# Reading a minibinder interface through its substitutions: a DUF3833 protein

The target was a DUF3833 domain-containing protein from Rhodospirillales, possibly just one domain of it: MRWLNFVLPVLATCSLGACATMQPQDFAGGAPTMALNDYFPGHSTAYGIFIDRFGNVRNQFTVDCHGSWDGTTMTLQEHFTYVGGANGQPTSRIWHFHKTGPNTWEGTAGDVIGVATGVQDGNAFHMTYVTELHTGSSTHTVSVSDWMFRESPGVVINHTTISKLGVTLGDVQIAFVHD

The starting design was a minibinder of 69 residues: DYEAFIDEALEELADIEDPDELKRAFIALFFRRYGIGGEGDASEEERRDLSELLSIFPDLLEIYRAARQ

The site combined strands and loops of the target. The binder's first helix lay against the target's Arg53, Phe54 and Val167, while its third helix reached Phe54, His140, Lys164 and Leu165. The binder's N-terminal loop also met Leu165.

Every structure here was a computer model, and every binding outcome was predicted from such models rather than measured. A script chose the substitutions, and each variant was compared with the baseline, the best design up to that point.

## 1. Phenylalanine in place of Leu60

Leu60, in the binder's third helix, only grazed the target's Arg53, Phe54, Val167 and Leu169. With phenylalanine there, the variant ranked far lower and was dropped. The model could not place the binder with confidence, so there were no reliable new contacts to read. A rigid ring may have needed more room than this spot offered.

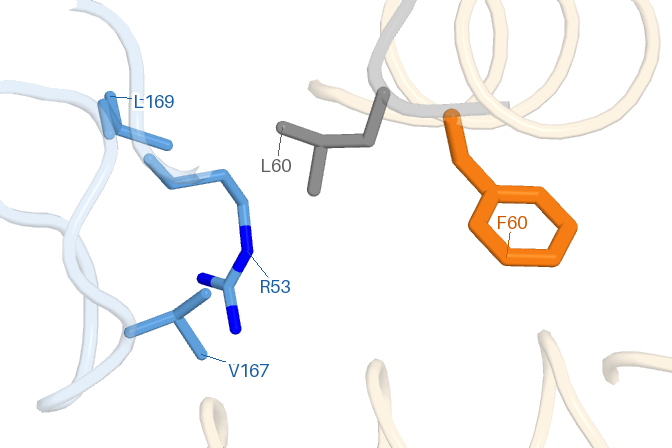
Phenylalanine in place of Leu60, overlaid on the baseline pose near Arg53, Val167 and Leu169, with the old side chain gray, the new one orange and target residues blue. The close-ups each come from a single predicted structure, whose polar contacts are dashed; the discussion ignores those that don't recur across predictions.

## 2. Valine in place of Tyr64

Further along the third helix, Tyr64 rested against the target's Phe54. The predicted effect of valine was strongly negative, and the starting design remained the baseline.

Val64 still touched Phe54, but the binder's Glu3 lost its hydrogen bond to the backbone of the target's Thr168. Valine is short and branches close to the backbone, which suits helices poorly, so it may have altered how the binder sat.

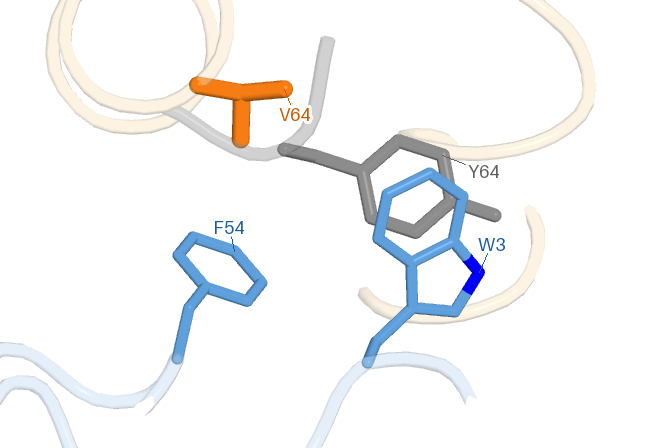
Valine in place of Tyr64, with the target's Trp3 and Phe54.

## 3. Methionine in place of Ile6

Ile6, in the binder's first helix, made a hydrophobic contact with the target's Val167. Methionine improved predicted binding, and this variant became the baseline.

Met6 had the same partner, so the contacts alone did not explain the gain. Its flexible, unbranched side chain may have fitted around Val167 more comfortably.

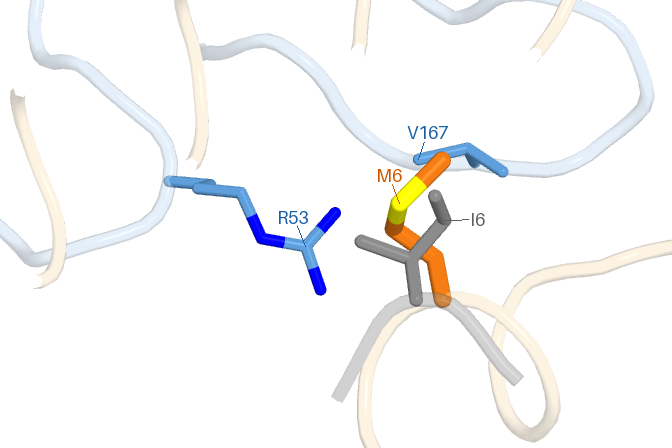
Methionine in place of Ile6, with the target's Arg53 and Val167.

## 4. Leucine in place of Ile56

The binder's Ile56 sat in the third helix against the target's His140 and Lys164. The leucine variant ranked higher, so Leu56 was carried forward alongside Met6.

Leucine kept both contacts and added the target's Leu169, while the binder's Leu60 settled against Arg53. Leucine and isoleucine are the same size but branch at different points. Moving the branch outward probably brought hydrophobic surface within reach of Leu169.

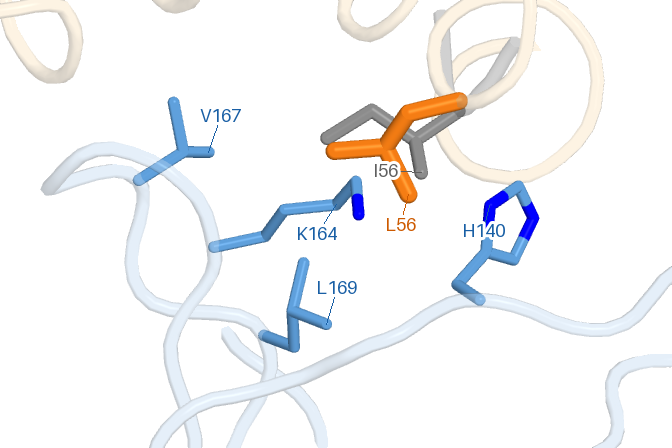
Leucine in place of Ile56, with the target's His140, Lys164, Val167 and Leu169.

## 5. Phenylalanine in place of Leu60, beside Leu56

In the new baseline, the binder's Leu60 leaned on the target's Arg53 and Leu169. Phenylalanine sharply reduced predicted binding, and leucine stayed.

This time the ring could be seen touching Arg53, Leu169 and also Val167. An extra partner did not make a better design. Both attempts were consistent with a space shaped for leucine, although the contacts showed no specific fault.

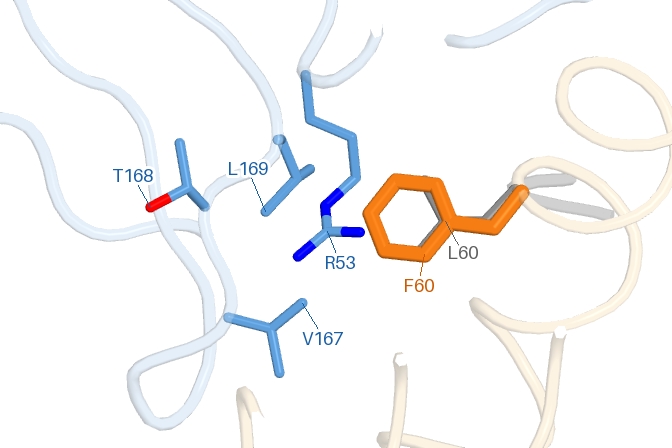
Phenylalanine in place of Leu60, with the target's Arg53, Val167, Thr168 and Leu169.

## 6. Asparagine in place of Asp7

Asp7, in the binder's first helix, formed a salt bridge with the target's Arg53. Asparagine, similar in shape but uncharged, left predicted binding essentially unchanged, and the baseline kept Asp7.

Asn7 hydrogen-bonded to the same arginine, and the binder's Asp59 came into contact with the target's Thr135. A neutral polar partner seemed sufficient here, perhaps because the binder's Glu3 also offered Arg53 a negative charge.

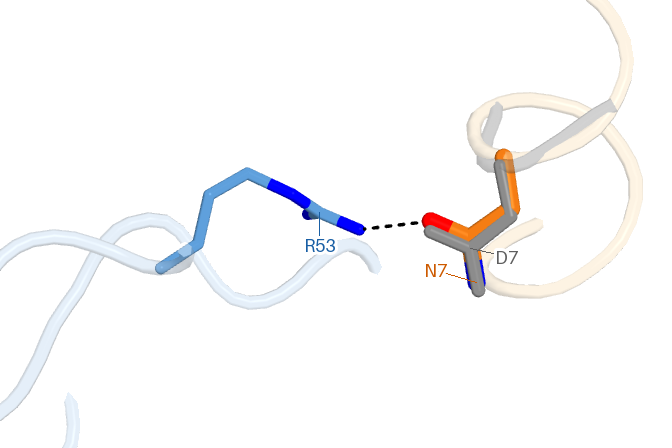
Asparagine in place of Asp7, with the target's Arg53.

## 7. Glutamine in place of Ile63 and glutamate in place of Ala66

Both positions lay toward the end of the binder's third helix. Ile63 touched the target's Phe54, whereas Ala66 had no lasting partner. Together the substitutions had a positive predicted effect, and both entered the baseline.

Gln63 kept the Phe54 contact and reached the target's Asp52, while Glu66 formed a salt bridge with the target's Arg58. Elsewhere, the binder's Asp59 lost a hydrogen bond to His140, and its Leu60 drew away from Arg53. Longer polar side chains plausibly suited this charged patch, but the gain could not be assigned to either one alone.

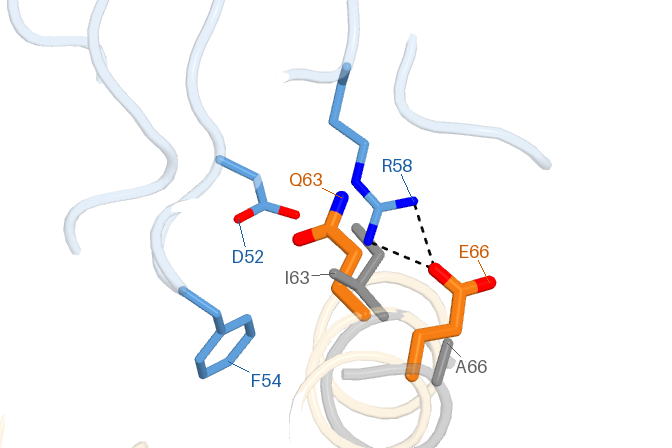
Glutamine in place of Ile63 and glutamate in place of Ala66, with the target's Asp52, Phe54 and Arg58.

## 8. Methionine in place of Tyr2 and glutamine in place of Glu52

Tyr2, in the binder's N-terminal loop, lay against the target's Leu165, and their backbones shared a hydrogen bond. Glu52, in the third helix, touched the target's Lys164 and Leu165. The double variant ranked much lower and was set aside.

Met2 merely brushed Leu165 and Val167, without the backbone bond. Gln52 kept only Leu165, and the binder's Asp49 lost contact with that leucine. The hold on this part of the target appeared to loosen from both sides, through either substitution or both.

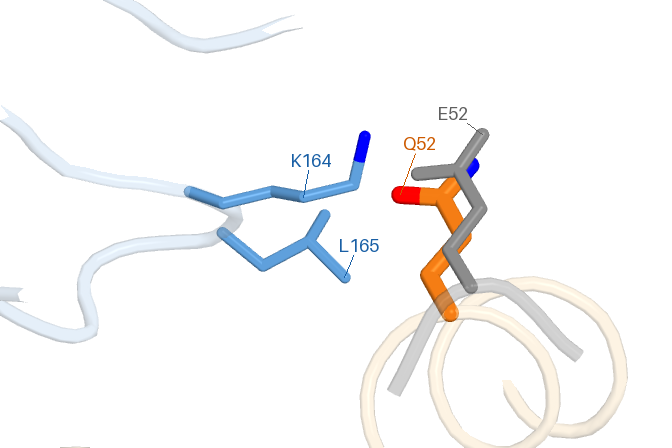
Glutamine in place of Glu52, one of this variant's two substitutions, with the target's Lys164 and Leu165.

## 9. Tryptophan in place of both Glu3 and Asp7

These two acids in the binder's first helix each formed a salt bridge with the target's Arg53, and Glu3 also hydrogen-bonded to the backbone of Thr168. Predicted binding was greatly reduced, so neither tryptophan was kept.

Trp3 lay against Arg53 and Val167, Trp7 scarcely reached Phe54, and the binder's Ser55 gained a hydrogen bond to the target's His140. Unlike the earlier asparagine, this pair removed both salt bridges and added considerable bulk. The new contacts were probably poor compensation.

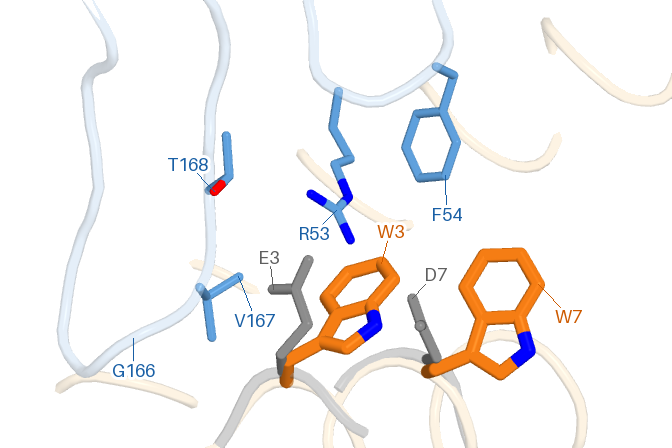
Tryptophan in place of Glu3 and Asp7, with the target's Arg53, Phe54, Gly166, Val167 and Thr168.

## 10. Serine in place of Asp59

In this baseline, Asp59 of the binder's third helix hydrogen-bonded to the target's Thr135. The predicted effect of serine was about neutral, and the aspartate was retained.

Ser59 made no persistent contact with the target. The lost bond apparently contributed little, as often happens when water can satisfy the same polar groups.

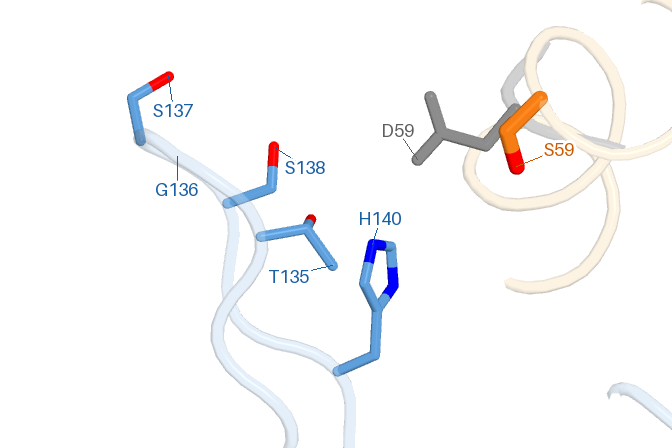
Serine in place of Asp59, with the target's Thr135, Gly136, Ser137, Ser138 and His140.

## 11. Methionine in place of Glu66

The binder's Glu66 was paired with the target's Arg58 in a salt bridge. With methionine, the design ranked far below the baseline and went no further.

No dependable model of the complex emerged. Methionine has similar reach but no charge to pair with arginine, which suggested that the salt bridge mattered in this baseline.

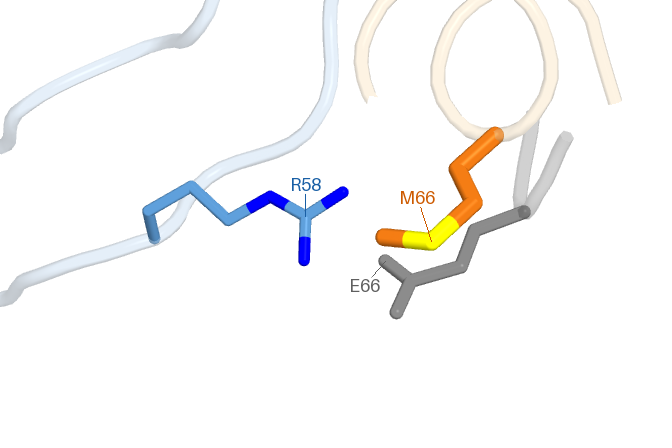
Methionine in place of Glu66, overlaid on the baseline pose beside the target's Arg58.

## 12. Lysine in place of Asp59 and glutamine in place of Tyr64

In the binder's third helix, Asp59 bonded to the target's Thr135, and Tyr64 met the target's Phe54. Predicted binding was roughly unchanged with both replaced, and the baseline stood.

Lys59, like serine before it, found no stable partner. Gln64 maintained the Phe54 contact, so an aromatic ring did not seem essential there. Glutamine is longer than valine and more at home in a helix, which might explain their different outcomes, though the two were tested in different backgrounds.

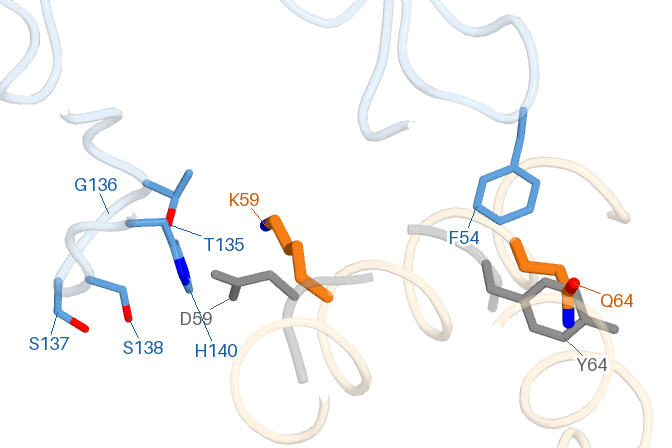
Lysine in place of Asp59 and glutamine in place of Tyr64, with the target's Phe54, Thr135, Gly136, Ser137, Ser138 and His140.

## 13. Glutamine in place of Asp1 and methionine in place of Tyr2

At the binder's N-terminus, Asp1 only skimmed the target's Leu165 and Gly166, while Tyr2 held Leu165 through both side chain and backbone. The predicted effect was heavily negative, and both original residues stayed.

Gln1 had no consistent contact, and Met2 lay against Val167 instead of Leu165. Both variants containing Met2 had lost the backbone hydrogen bond, casting suspicion on that substitution, although neither isolated it.

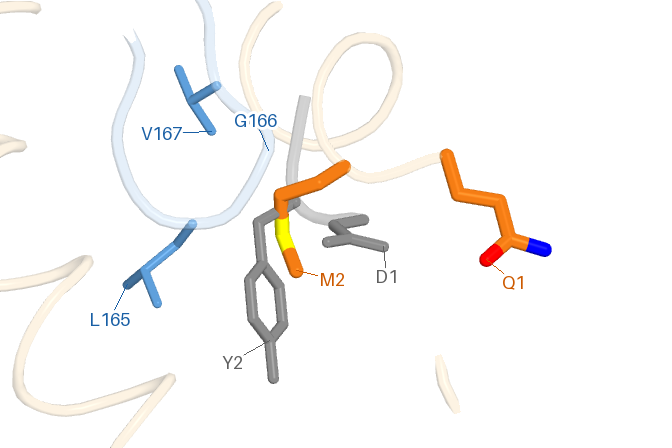
Glutamine in place of Asp1 and methionine in place of Tyr2, with the target's Leu165, Gly166 and Val167.

## 14. Leucine in place of Glu66

This variant exchanged the binder's salt-bridge partner for the target's Arg58 for a branched hydrophobic residue. Predicted binding was markedly reduced, and Glu66 remained.

As with methionine, the binder's placement became uncertain. Earlier baselines had managed with a small alanine here, so the cost may have come from putting hydrophobic bulk beside a charged residue as well as from losing the salt bridge.

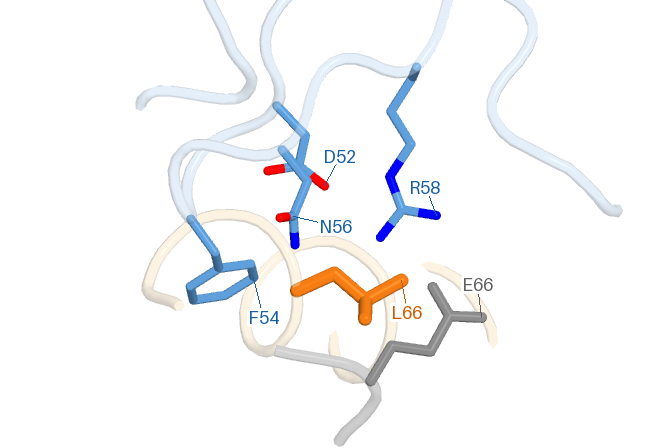
Leucine in place of Glu66, overlaid on the baseline pose near the target's Asp52, Phe54, Asn56 and Arg58.

## 15. Phenylalanine in place of Tyr2

Phenylalanine removed just the hydroxyl group from the binder's Tyr2, whose ring and backbone both engaged the target's Leu165. The variant ranked much lower and was not adopted.

Phe2 made no sustained contact with the target. The contacts did not reveal why the hydroxyl mattered, since the lost hydrogen bond ran between backbones. Tyrosine may have helped position the loop in a way that neither phenylalanine nor methionine could.

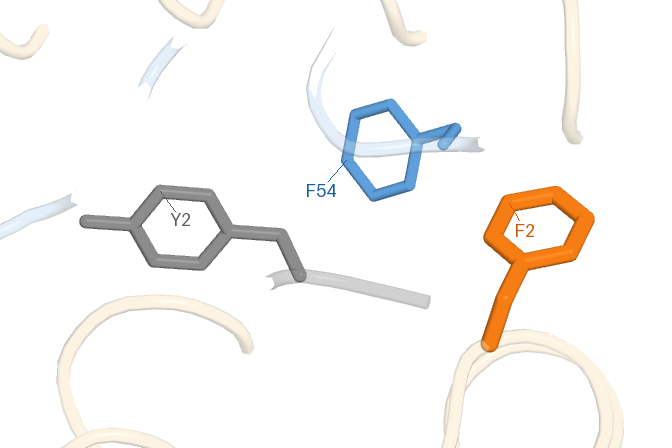
Phenylalanine in place of Tyr2, with the baseline binder overlaid on the variant's pose and the target's Phe54 drawn.

## 16. Glutamate in place of Leu53

Leu53, in the binder's third helix, nestled against the target's Leu165. Glutamate had a large negative predicted effect, leaving the baseline as it was.

The model found no trustworthy arrangement for the complex. A charged group was probably a poor match for Leu165, since burying it would cost its interactions with water and supply no partner in return.

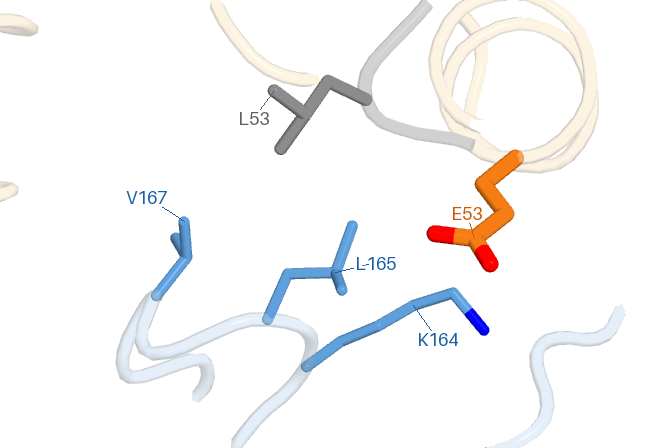
Glutamate in place of Leu53, overlaid on the baseline pose near the target's Lys164, Leu165 and Val167.

## The resulting design

The best design overall was variant 7, carrying Met6, Leu56, Gln63 and Glu66. It ranked far higher than the start, and its interface was predicted with confidence.

Its sequence was: DYEAFMDEALEELADIEDPDELKRAFIALFFRRYGIGGEGDASEEERRDLSELLSLFPDLLEQYREARQ

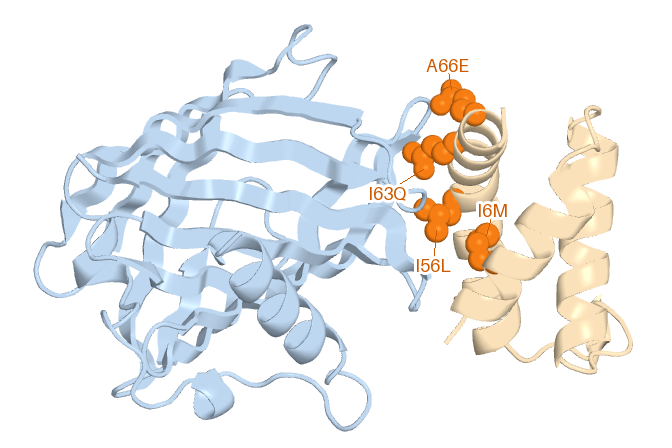
The whole final complex, with the target pale blue, the binder pale orange and the side chains that differ from the start as orange spheres.

## What this target wants from a binder

The predictions favored well-fitted hydrophobic side chains against the target's Leu165, Val167 and Leu169. On the binder, that meant Leu53 against Leu165, Met6 against Val167, and Leu56 and Leu60 against Leu169. They also favored tyrosine at binder position 2, with its backbone bonded to Leu165.

Around the target's arginines, the models preferred polar partners: Glu66 for Arg58, and Glu3 with aspartate or asparagine at position 7 for Arg53. The target's Phe54 was covered by the binder's Leu10, Gln63, Tyr64 and Ala67, with glutamine also tolerated at 64 in a double variant. Position 59 appeared permissive.

The binder changes that the predictions argued against were phenylalanine at 60, valine at 64, glutamate at 53, methionine or leucine at 66, paired tryptophans at 3 and 7, and replacing Tyr2, even with phenylalanine.